The target is HIT domain-containing protein, from Bacteria.

Target sequence: MKRVRAGGGTSLSPRATGGQGTRERRLWAPWRMSYIRGPKTPGCIFCFDRKEDDERLVLRRERRAFVMLNKYPYTGGHVMVVPARHVSRPQDLSPADFAALGDLLCRTVAALERALAPHGLNVGMNLGRVAGAGVEDHIHFHVVPRWNGDHNFMPVLGGARVINEYLEDTARHLRPFFDW
Starting binder, a 67-residue minibinder: GLSSEEIEEMKEYILERVKEILKKARESASLVDKEEVKEVIRLLKEYNMHGALPQFRIHLKAALARQ

Predicted starting complex, target first:
């Protein structure tokens, strides 16, 4: 009797010892850690004149919602989908505003899939500081592309000047995928 | 094969190579060794570093375009 096992069928964990210390890391939302840094200037970072769209790394602006690149990316291509209206709770958006937000969200996911071919994405909203919200008063979706393996690129970028250059390069690369 | 520690050391080495190539590209396209770029791309794929690959390509293309 000969049994042939492909060797990969039931073997799940590649490292029984290496994963125990990472439970906290696996539970952390990557966008939450980068987004929360020190006190901010008064006023809403999502309520700005459209003439600032390039400086703010806006990828697409529509009447009821817009998409912008996160300036504190844990991974490349972390964007936010933001309603034009300044509301702190999703239930305070009108049905029309929420429908437009949702439509733009879906188109954003598709654009990132085309632009970056991620292995997966985190899509979500943080409501309240306890849930990791860096901006409590203006709701926004986070869309975070993810890949298998190590993808923390921040050490490669070095200092703040190179990080800003990379963010502008990323926005320039992504923006055509938002031209529907 | 390589131990878990050796794999992580190799990943750090690969990211250091990426950093150096991007630094050279920001300075001058003539400093970028195309064979080294091909090798780094191969290593990123071999070591399952797929998240770094699109970032490397975006940055390299942008830096070269500024030349």
């Amino acid at each position: 009797m000969k049994r042939v096992r492909a060797g990969g069928g039931t073997s799940l964990s590649p490292r029984a010892t290496g994963g125990q210390g990472t439970r906290e890391r696996r539970l952390w939302a990557p966008w939450r850690m980068s987004y929360i840094r020190g006190p901010k200037t008064p006023g809403c970072i999502f309520c700005f004149d459209r003439k600032e769209d390039d400086e703010r790394l806006v990828l697409r602006r529509e009447r009821r919602a817009f998409v912008m690149l996160n300036k504190y990316p844990y991974t490349g291509g972390h964007v936010m989908v933001v309603p034009a209206r300044h509301v702190s709770r999703p239930q305070d958006l009108s049905p029309a505003d929420f429908a437009a937000l949702g439509d733009l969200l879906c188109r954003t996911v598709a654009a990132l899939e085309r632009a970056l071919a991620p292995h997966g994405l985190n899509v979500g909203m943080n409501l309240g500081r306890v849930a990791g919200a860096g901006v409590e008063d203006h709701i926004h979706f986070h869309v975070v592309p993810r890949w298998n393996g190590d993808h923390n690129f921040m050490p490669v970028l070095g200092g703040a000047r190179v990080i800003n250059e990379y963010l502008e390069d990323t926005a320039r690369h992504l923006r055509p995928f938002f031209d529907w | 094969g390589l131990s878990s520690e050796e794999i992580e050391e190799m990943k750090e080495y690969i990211l250091e190579r990426v950093k150096e190539i991007l630094k050279k590209a920001r300075e001058s396209a003539s400093l970028v060794d195309k064979e080294e770029v091909k090798e780094v791309i191969r290593l990123l794929k071999e070591y399952n570093m797929h998240g770094a690959l699109p970032q490397f390509r975006i940055h390299l293309k942008a830096a070269l375009a500024r030349q």

The complexes discussed here are computed, not measured, and every verdict on binding is a judgment drawn from how the predicted complex and its interface are rated.

Take helix 3 of the binder first. His50 packs against the target's His119 and Trp147, while His59, further along the same helix, lies on the target's Tyr166 and hydrogen-bonds to its Asp169. What happens if both become larger aromatics, H50W and H59Y?

Result: the variant is strongly disfavored by the calculation, and the starting design stays the best design so far. The model finds no placement it trusts, so there are no new contacts to read and no way to say which mutation matters more.

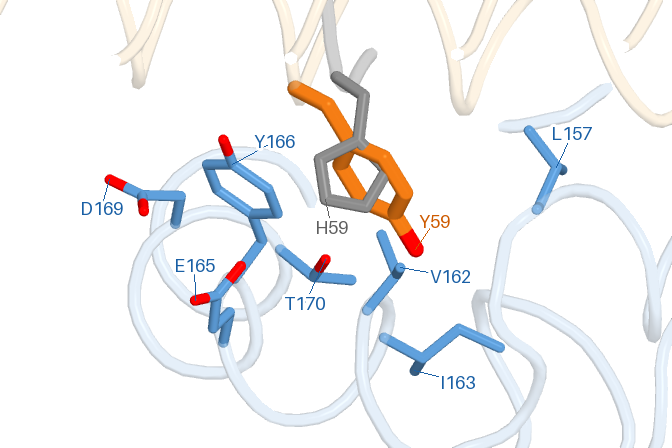
H59Y, with the old side chain in gray, the new one in orange and target residues including Tyr166 and Asp169 in blue. Dashes in these pictures mark polar contacts in a single prediction; the text goes by what most predictions agree on, which may be fewer bonds.

Now stay on helix 3 and swap characters between neighbors. Ile58 packs on the target's Asp169 and His173; His59 has the Tyr166 and Asp169 contacts just described. Does I58Q with H59I, a polar residue for a greasy one and the reverse, suit this patch?

Result: it comes out far behind in the prediction, and neither mutation is kept. Again the binder has no dependable position. One possible factor is that isoleucine's side chain cannot replace the histidine's hydrogen bond to Asp169.

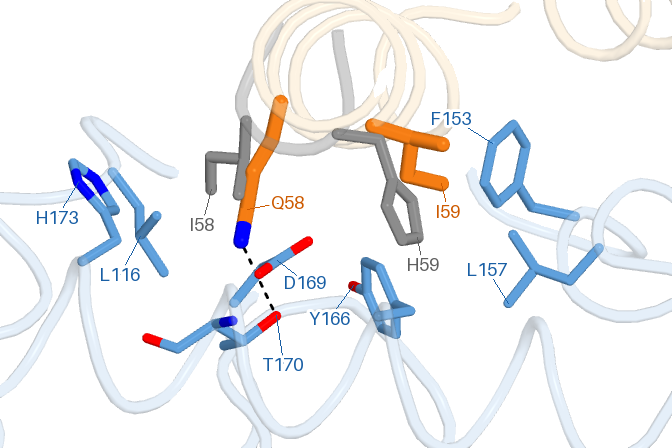
H59I and I58Q, drawn with target residues including Tyr166, Asp169 and His173.

What about residues at the margin of the contact? Lys19 on helix 1 only grazes the target's Pro155 and Val156, and Phe56 on helix 3 makes slight contact with its Phe153. Could K19W and F56Y turn these into something firmer?

Result: the variant ranks much worse, so Lys19 and Phe56 remain. No reliable pose emerges, and the contacts offer no explanation for the loss.

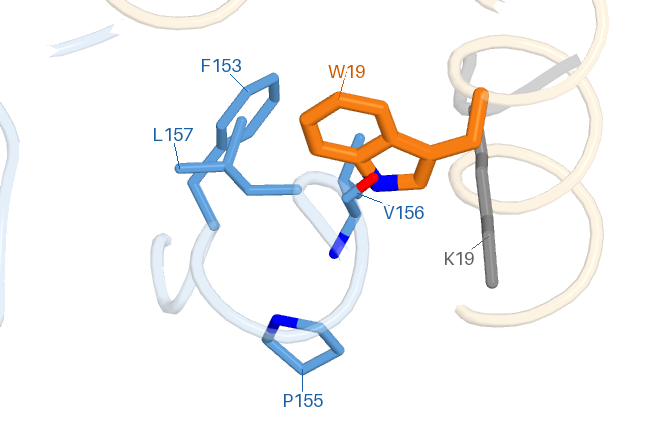
K19W, laid onto the earlier design's pose, near the target's Pro155 and Val156.

Suppose Lys19 becomes a smaller greasy residue instead, K19I, while His50, resting on the target's His119 and Trp147, becomes tryptophan through H50W. Is that a better pairing?

Result: the calculation disfavors it heavily, and the best design so far is unchanged. The docking is too uncertain to interpret, and the two mutations cannot be separated.

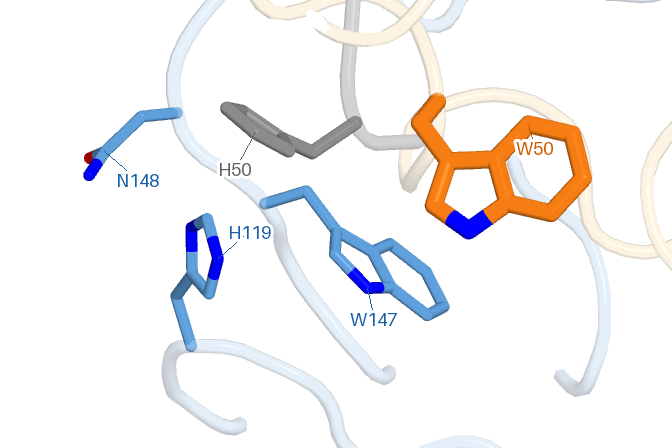
H50W, laid onto the earlier design's pose, beside the target's His119, Trp147 and Asn148.

Next, a pair of conservative exchanges. Asn48, in the loop before helix 3, lightly touches the target's Asn148 and Gly149. Arg66, near the end of helix 3, packs on Glu165 and forms salt bridges with Glu165 and Asp169, though the target's like-charged Arg172 is close. Will N48Q and R66K preserve all this?

Result: the variant ranks worse, and both original residues stay. Gln48 keeps the same light touches, but Lys66 holds only the salt bridge with Asp169. Losing the charge pairing with Glu165 may contribute.

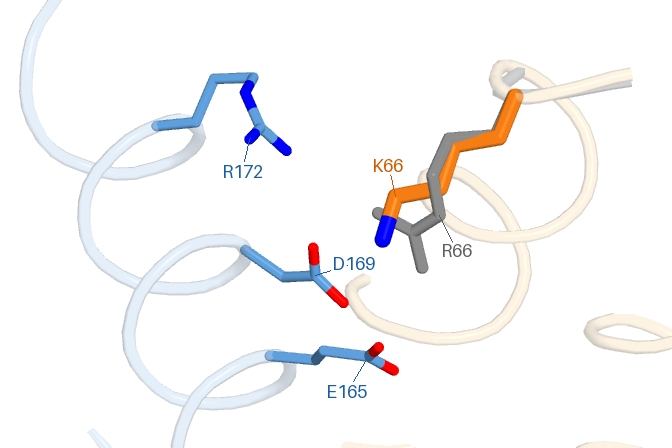
R66K, with the target's Glu165, Asp169 and Arg172.

Can three mutations work together where fewer might not? Lys19 grazes Pro155 and Val156, His50 packs on His119 and Trp147, and Pro54 on helix 3 also leans on Trp147, all on the target. The variant carries K19R, H50W and P54V.

Result: it lands level with the best design so far, which is therefore retained. Arg19 now packs on Val156, Trp50 adds Asn148 to its two earlier partners, and Val54 keeps Trp147. The binder's unchanged Lys11 also picks up His151. These extra contacts bring no predicted gain, and the contacts do not show why.

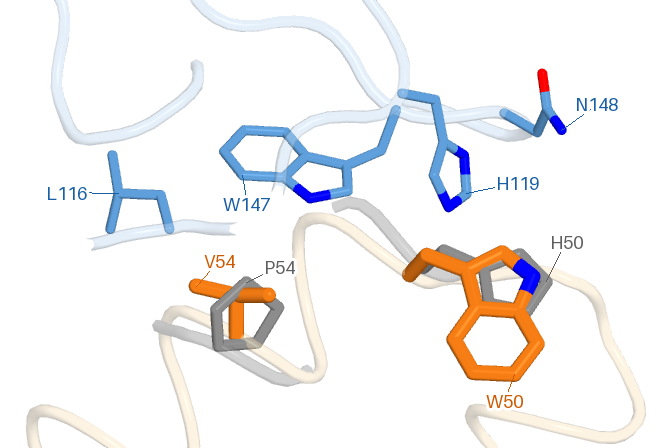
H50W and P54V, with the old binder laid onto the new pose, near the target's His119, Trp147 and Asn148.

How much room is there at Gly51? This helix 3 residue sits lightly against the target's Trp147, Asn148 and His151. The variant combines G51I with F56L, the latter at the position that slightly touches Phe153.

Result: a large step down in the prediction, so glycine and phenylalanine stay. There is no trustworthy pose. Isoleucine's bulk may be awkward where glycine lies so close to the target, but F56L is changed too, so this remains a guess.

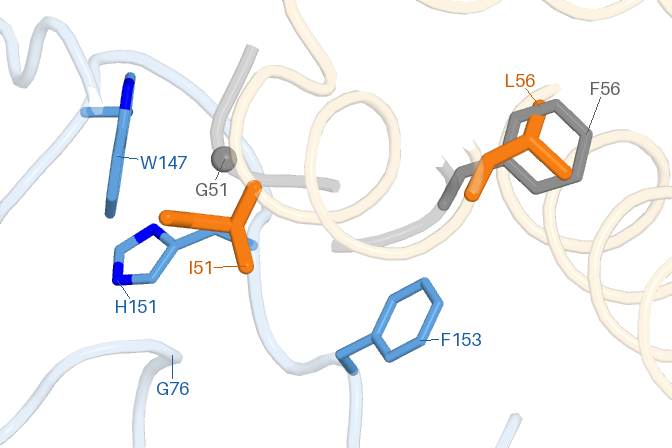
G51I and F56L, laid onto the earlier design's pose, near the target's Trp147, His151 and Phe153.

Consider a variant that touches both helices: K19M, A52L and Q55H. Lys19 grazes Pro155 and Val156; Ala52 packs on Phe153; Gln55 packs on Gly76, Phe153 and Tyr166 and hydrogen-bonds to Tyr166. Do larger or differently shaped side chains improve on them?

Result: the variant comes out behind in the prediction and is set aside. Met19 packs on Val156, Leu52 reaches His151 as well as Phe153, and His55 gains a hydrogen bond to the backbone of Gly76 while keeping the one to Tyr166. Yet Val18 loses Phe153 and Arg66 loses its packing on Glu165. Perhaps the new contacts come at the expense of old ones.

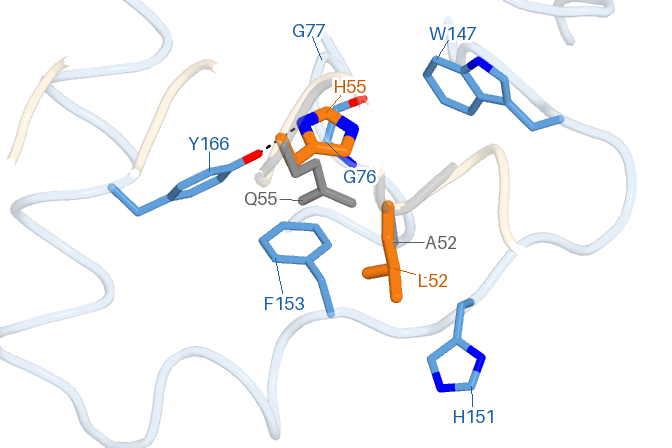
Q55H and A52L, with target residues including Gly76, His151, Phe153 and Tyr166.

What if Gly51 takes only a small polar side chain, G51S, while Arg66, with its packing on Glu165 and salt bridges to Glu165 and Asp169, becomes tryptophan through R66W?

Result: this ranks far worse, and neither mutation is carried forward. The pose is not dependable. Tryptophan has no charge to pair with the two acids, a plausible cost, though the trial does not isolate it from G51S.

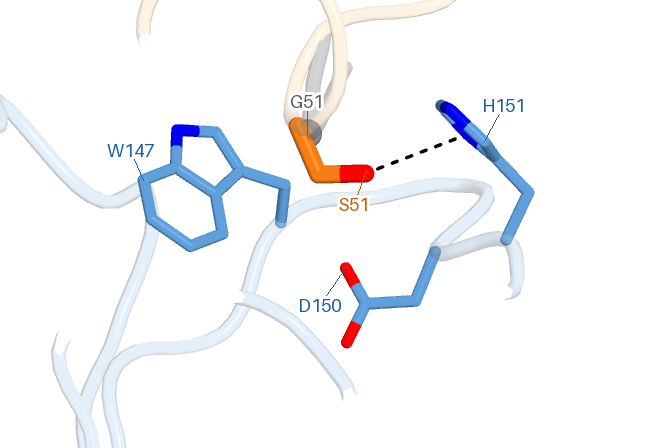
G51S, near the target's Trp147, Asp150 and His151.

Here is another test of Gly51, this time with a long charged side chain: G51K. It comes with L15M on helix 1, where Leu15 packs on the target's Val156. Can the interface absorb both?

Result: the calculation disfavors the variant by a wide margin, leaving Leu15 and Gly51 in place. With no settled pose, the contacts cannot say which mutation is responsible. Lysine's length may be hard to accommodate at a position so near the target.

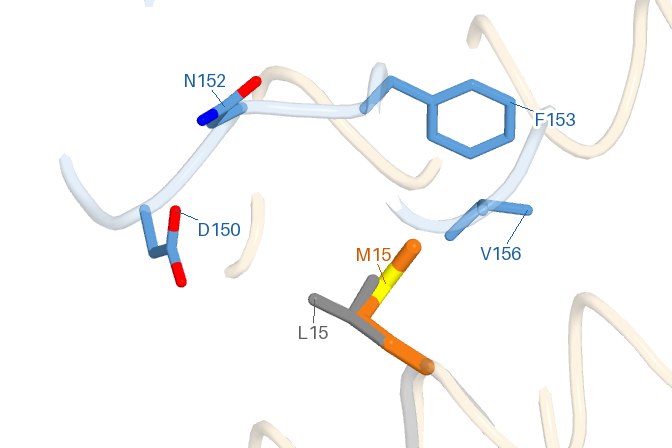
L15M, laid onto the earlier design's pose, near the target's Phe153 and Val156.

Now three helix 3 mutations at once: G51S, Q55F and H59Y. Gly51 lightly touches Trp147, Asn148 and His151. Gln55 packs on Gly76, Phe153 and Tyr166, with a hydrogen bond to Tyr166. His59 packs on Tyr166 and hydrogen-bonds to Asp169. Is it worth giving up those polar links?

Result: the variant is favored by the calculation and becomes the best design so far, with all three mutations carried forward. Ser51 packs on Trp147 and hydrogen-bonds to the backbone of His151; Phe55 packs on Gly76, Gly77, Leu116 and Trp147; Tyr59 packs on Leu157 and Tyr166. Leu15 also gains Phe153, while Arg66 loses its packing on Glu165. Broader aromatic contact may outweigh the lost hydrogen bonds, but credit belongs to the trio.

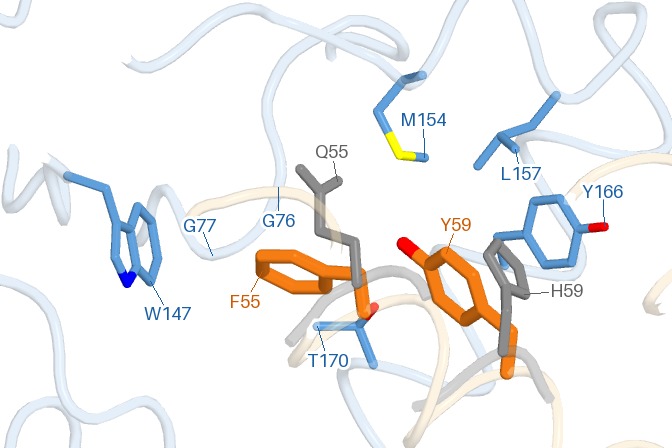
Q55F and H59Y, with target residues including Gly76, Trp147, Leu157 and Tyr166.

Does the new Tyr59 need its ring? The variant replaces it with glutamine, Y59Q, removing the side chain that packs on Leu157 and Tyr166. It also carries H50N, at the histidine on His119 and Trp147.

Result: it falls far behind, so His50 and Tyr59 stay. No believable pose is left to inspect. Both mutations remove an aromatic ring from beside aromatic target residues, which may be the trouble, but their effects are not separated.

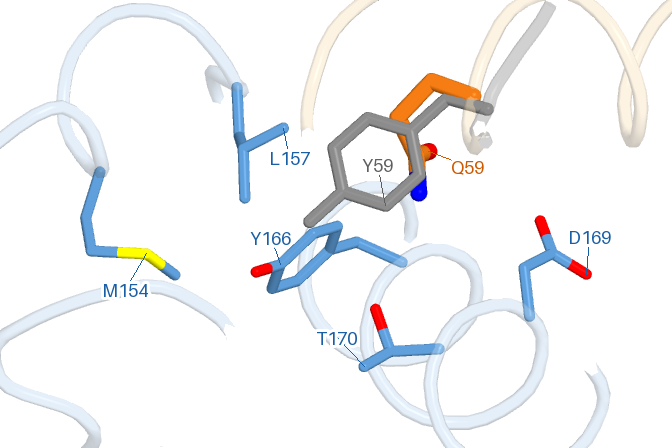
Y59Q, with target residues including Leu157, Tyr166 and Asp169.

Return to the start of helix 3. Met49, in the loop just before it, has no lasting contact with the target; His50 still packs on His119 and Trp147. What do M49L and H50W do in this updated design?

Result: the variant ranks better, and both mutations join the best design so far. Leu49 now packs on His151, Trp50 adds Asn148 to His119 and Trp147, and Ile58 regains packing on Asp169. Tryptophan's larger aromatic surface probably suits this patch, although the same mutation did not help in earlier settings.

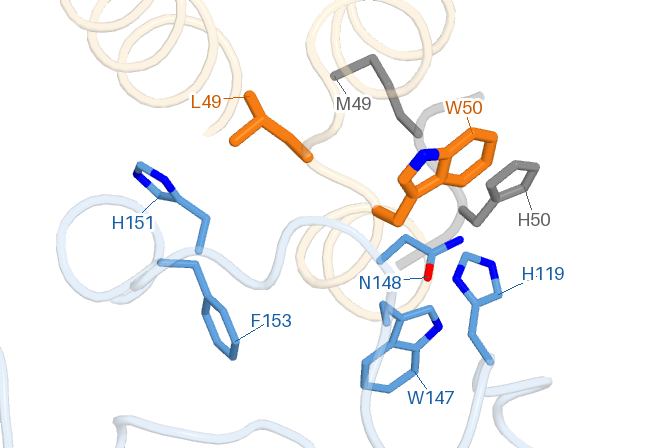
H50W and M49L, with target residues including His119, Trp147, Asn148 and His151.

Can smaller changes still matter? Pro54 packs on Trp147, and Ala62, further down helix 3, packs on Asp169. The variant makes P54V and A62G.

Result: it comes out ahead in the prediction, and Val54 and Gly62 are carried forward. Val54 keeps Trp147, whereas Gly62 only skims Asp169. Trp50 loses Asn148, and Ser51 loses its hydrogen bond to the backbone of His151. The contacts do not explain the improvement.

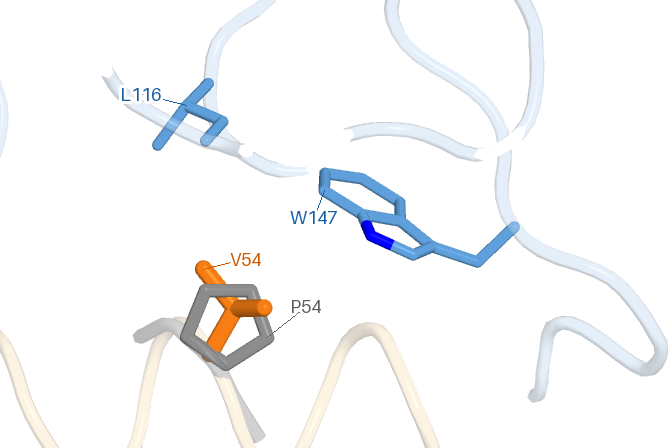
P54V, near the target's Leu116 and Trp147.

Look across to helix 1. In the best design so far, Leu15 packs on His151, and Arg26 packs on Val162 and hydrogen-bonds to Tyr166. How does the interface respond to L15M and R26L?

Result: the variant ranks worse, so Leu15 and Arg26 remain. Met15 packs on Phe153 instead of His151, and Leu26 keeps Val162 but not the hydrogen bond, which a leucine side chain cannot make. That loss may matter, though L15M is not ruled out.

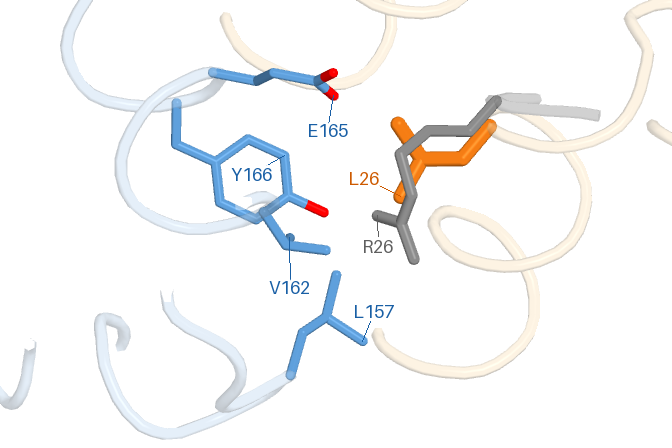
R26L, with the target's Leu157, Val162, Glu165 and Tyr166.

And is the charge at Arg66 dispensable now? It packs on Glu165 and makes salt bridges with Glu165 and Asp169. The variant has R66L, along with L49I at the loop residue that packs on His151.

Result: it is disfavored by the calculation, and both mutations are dropped. Leu66 has no lasting target contact, and Ile49 only brushes His151. Arg26 shifts from Val162 to Glu165 and Tyr166. An uncharged leucine cannot replace the salt bridges, a likely part of the cost.

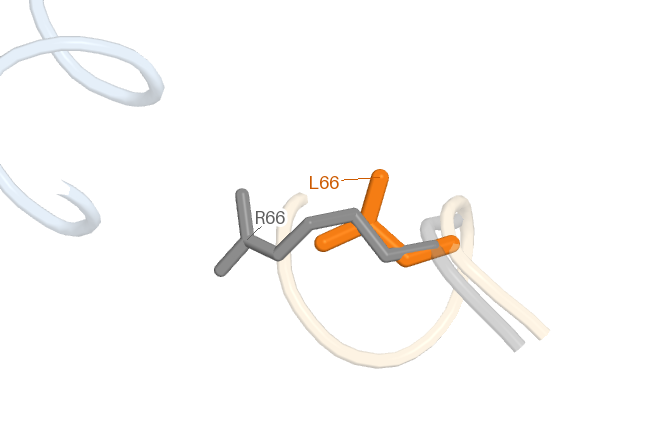
R66L, with the old binder laid onto the new pose and no target residue close enough to be drawn.

The overall best is therefore the design carrying M49L, H50W, G51S, P54V, Q55F, H59Y and A62G, which ranks far better than the start in the prediction.

Final binder: GLSSEEIEEMKEYILERVKEILKKARESASLVDKEEVKEVIRLLKEYNLWSALVFFRIYLKGALARQ

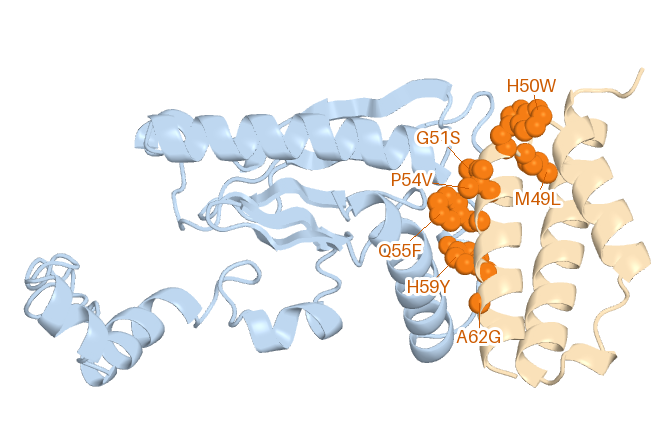
The whole final complex, with the target in pale blue, the binder in pale orange and the side chains that differ from the start as orange spheres.

What, then, does this target want from a binder? The predictions favor a helix 3 that lays aromatic side chains along the target: Trp50 on His119 and Trp147, Phe55 on Gly76, Gly77, Leu116 and Trp147, and Tyr59 on Phe153, Met154, Leu157 and Tyr166. Context matters, since H50W and H59Y each also appear in variants that fail. Between these aromatics, position 51 seems to want something small: serine is in a winning combination and a losing one, while isoleucine and lysine appear only in losing ones. Val54 fits against Trp147, and Leu49 against His151, but neither is tested alone.

At the far end of helix 3, the predictions favor keeping Arg66 opposite Glu165 and Asp169. Lysine, tryptophan and leucine there all belong to variants that rank worse, always with a second mutation. On helix 1, Leu15 and Arg26 are best left alone on present evidence, with Arg26 offering both packing on Val162 and a hydrogen bond to Tyr166. Replacing Lys19 brings no predicted gain in any combination tried. The things to avoid are bulk at position 51, loss of the positive charge at 66, and trading away the aromatic rings at 50 and 59, all held with the caution that paired mutations demand.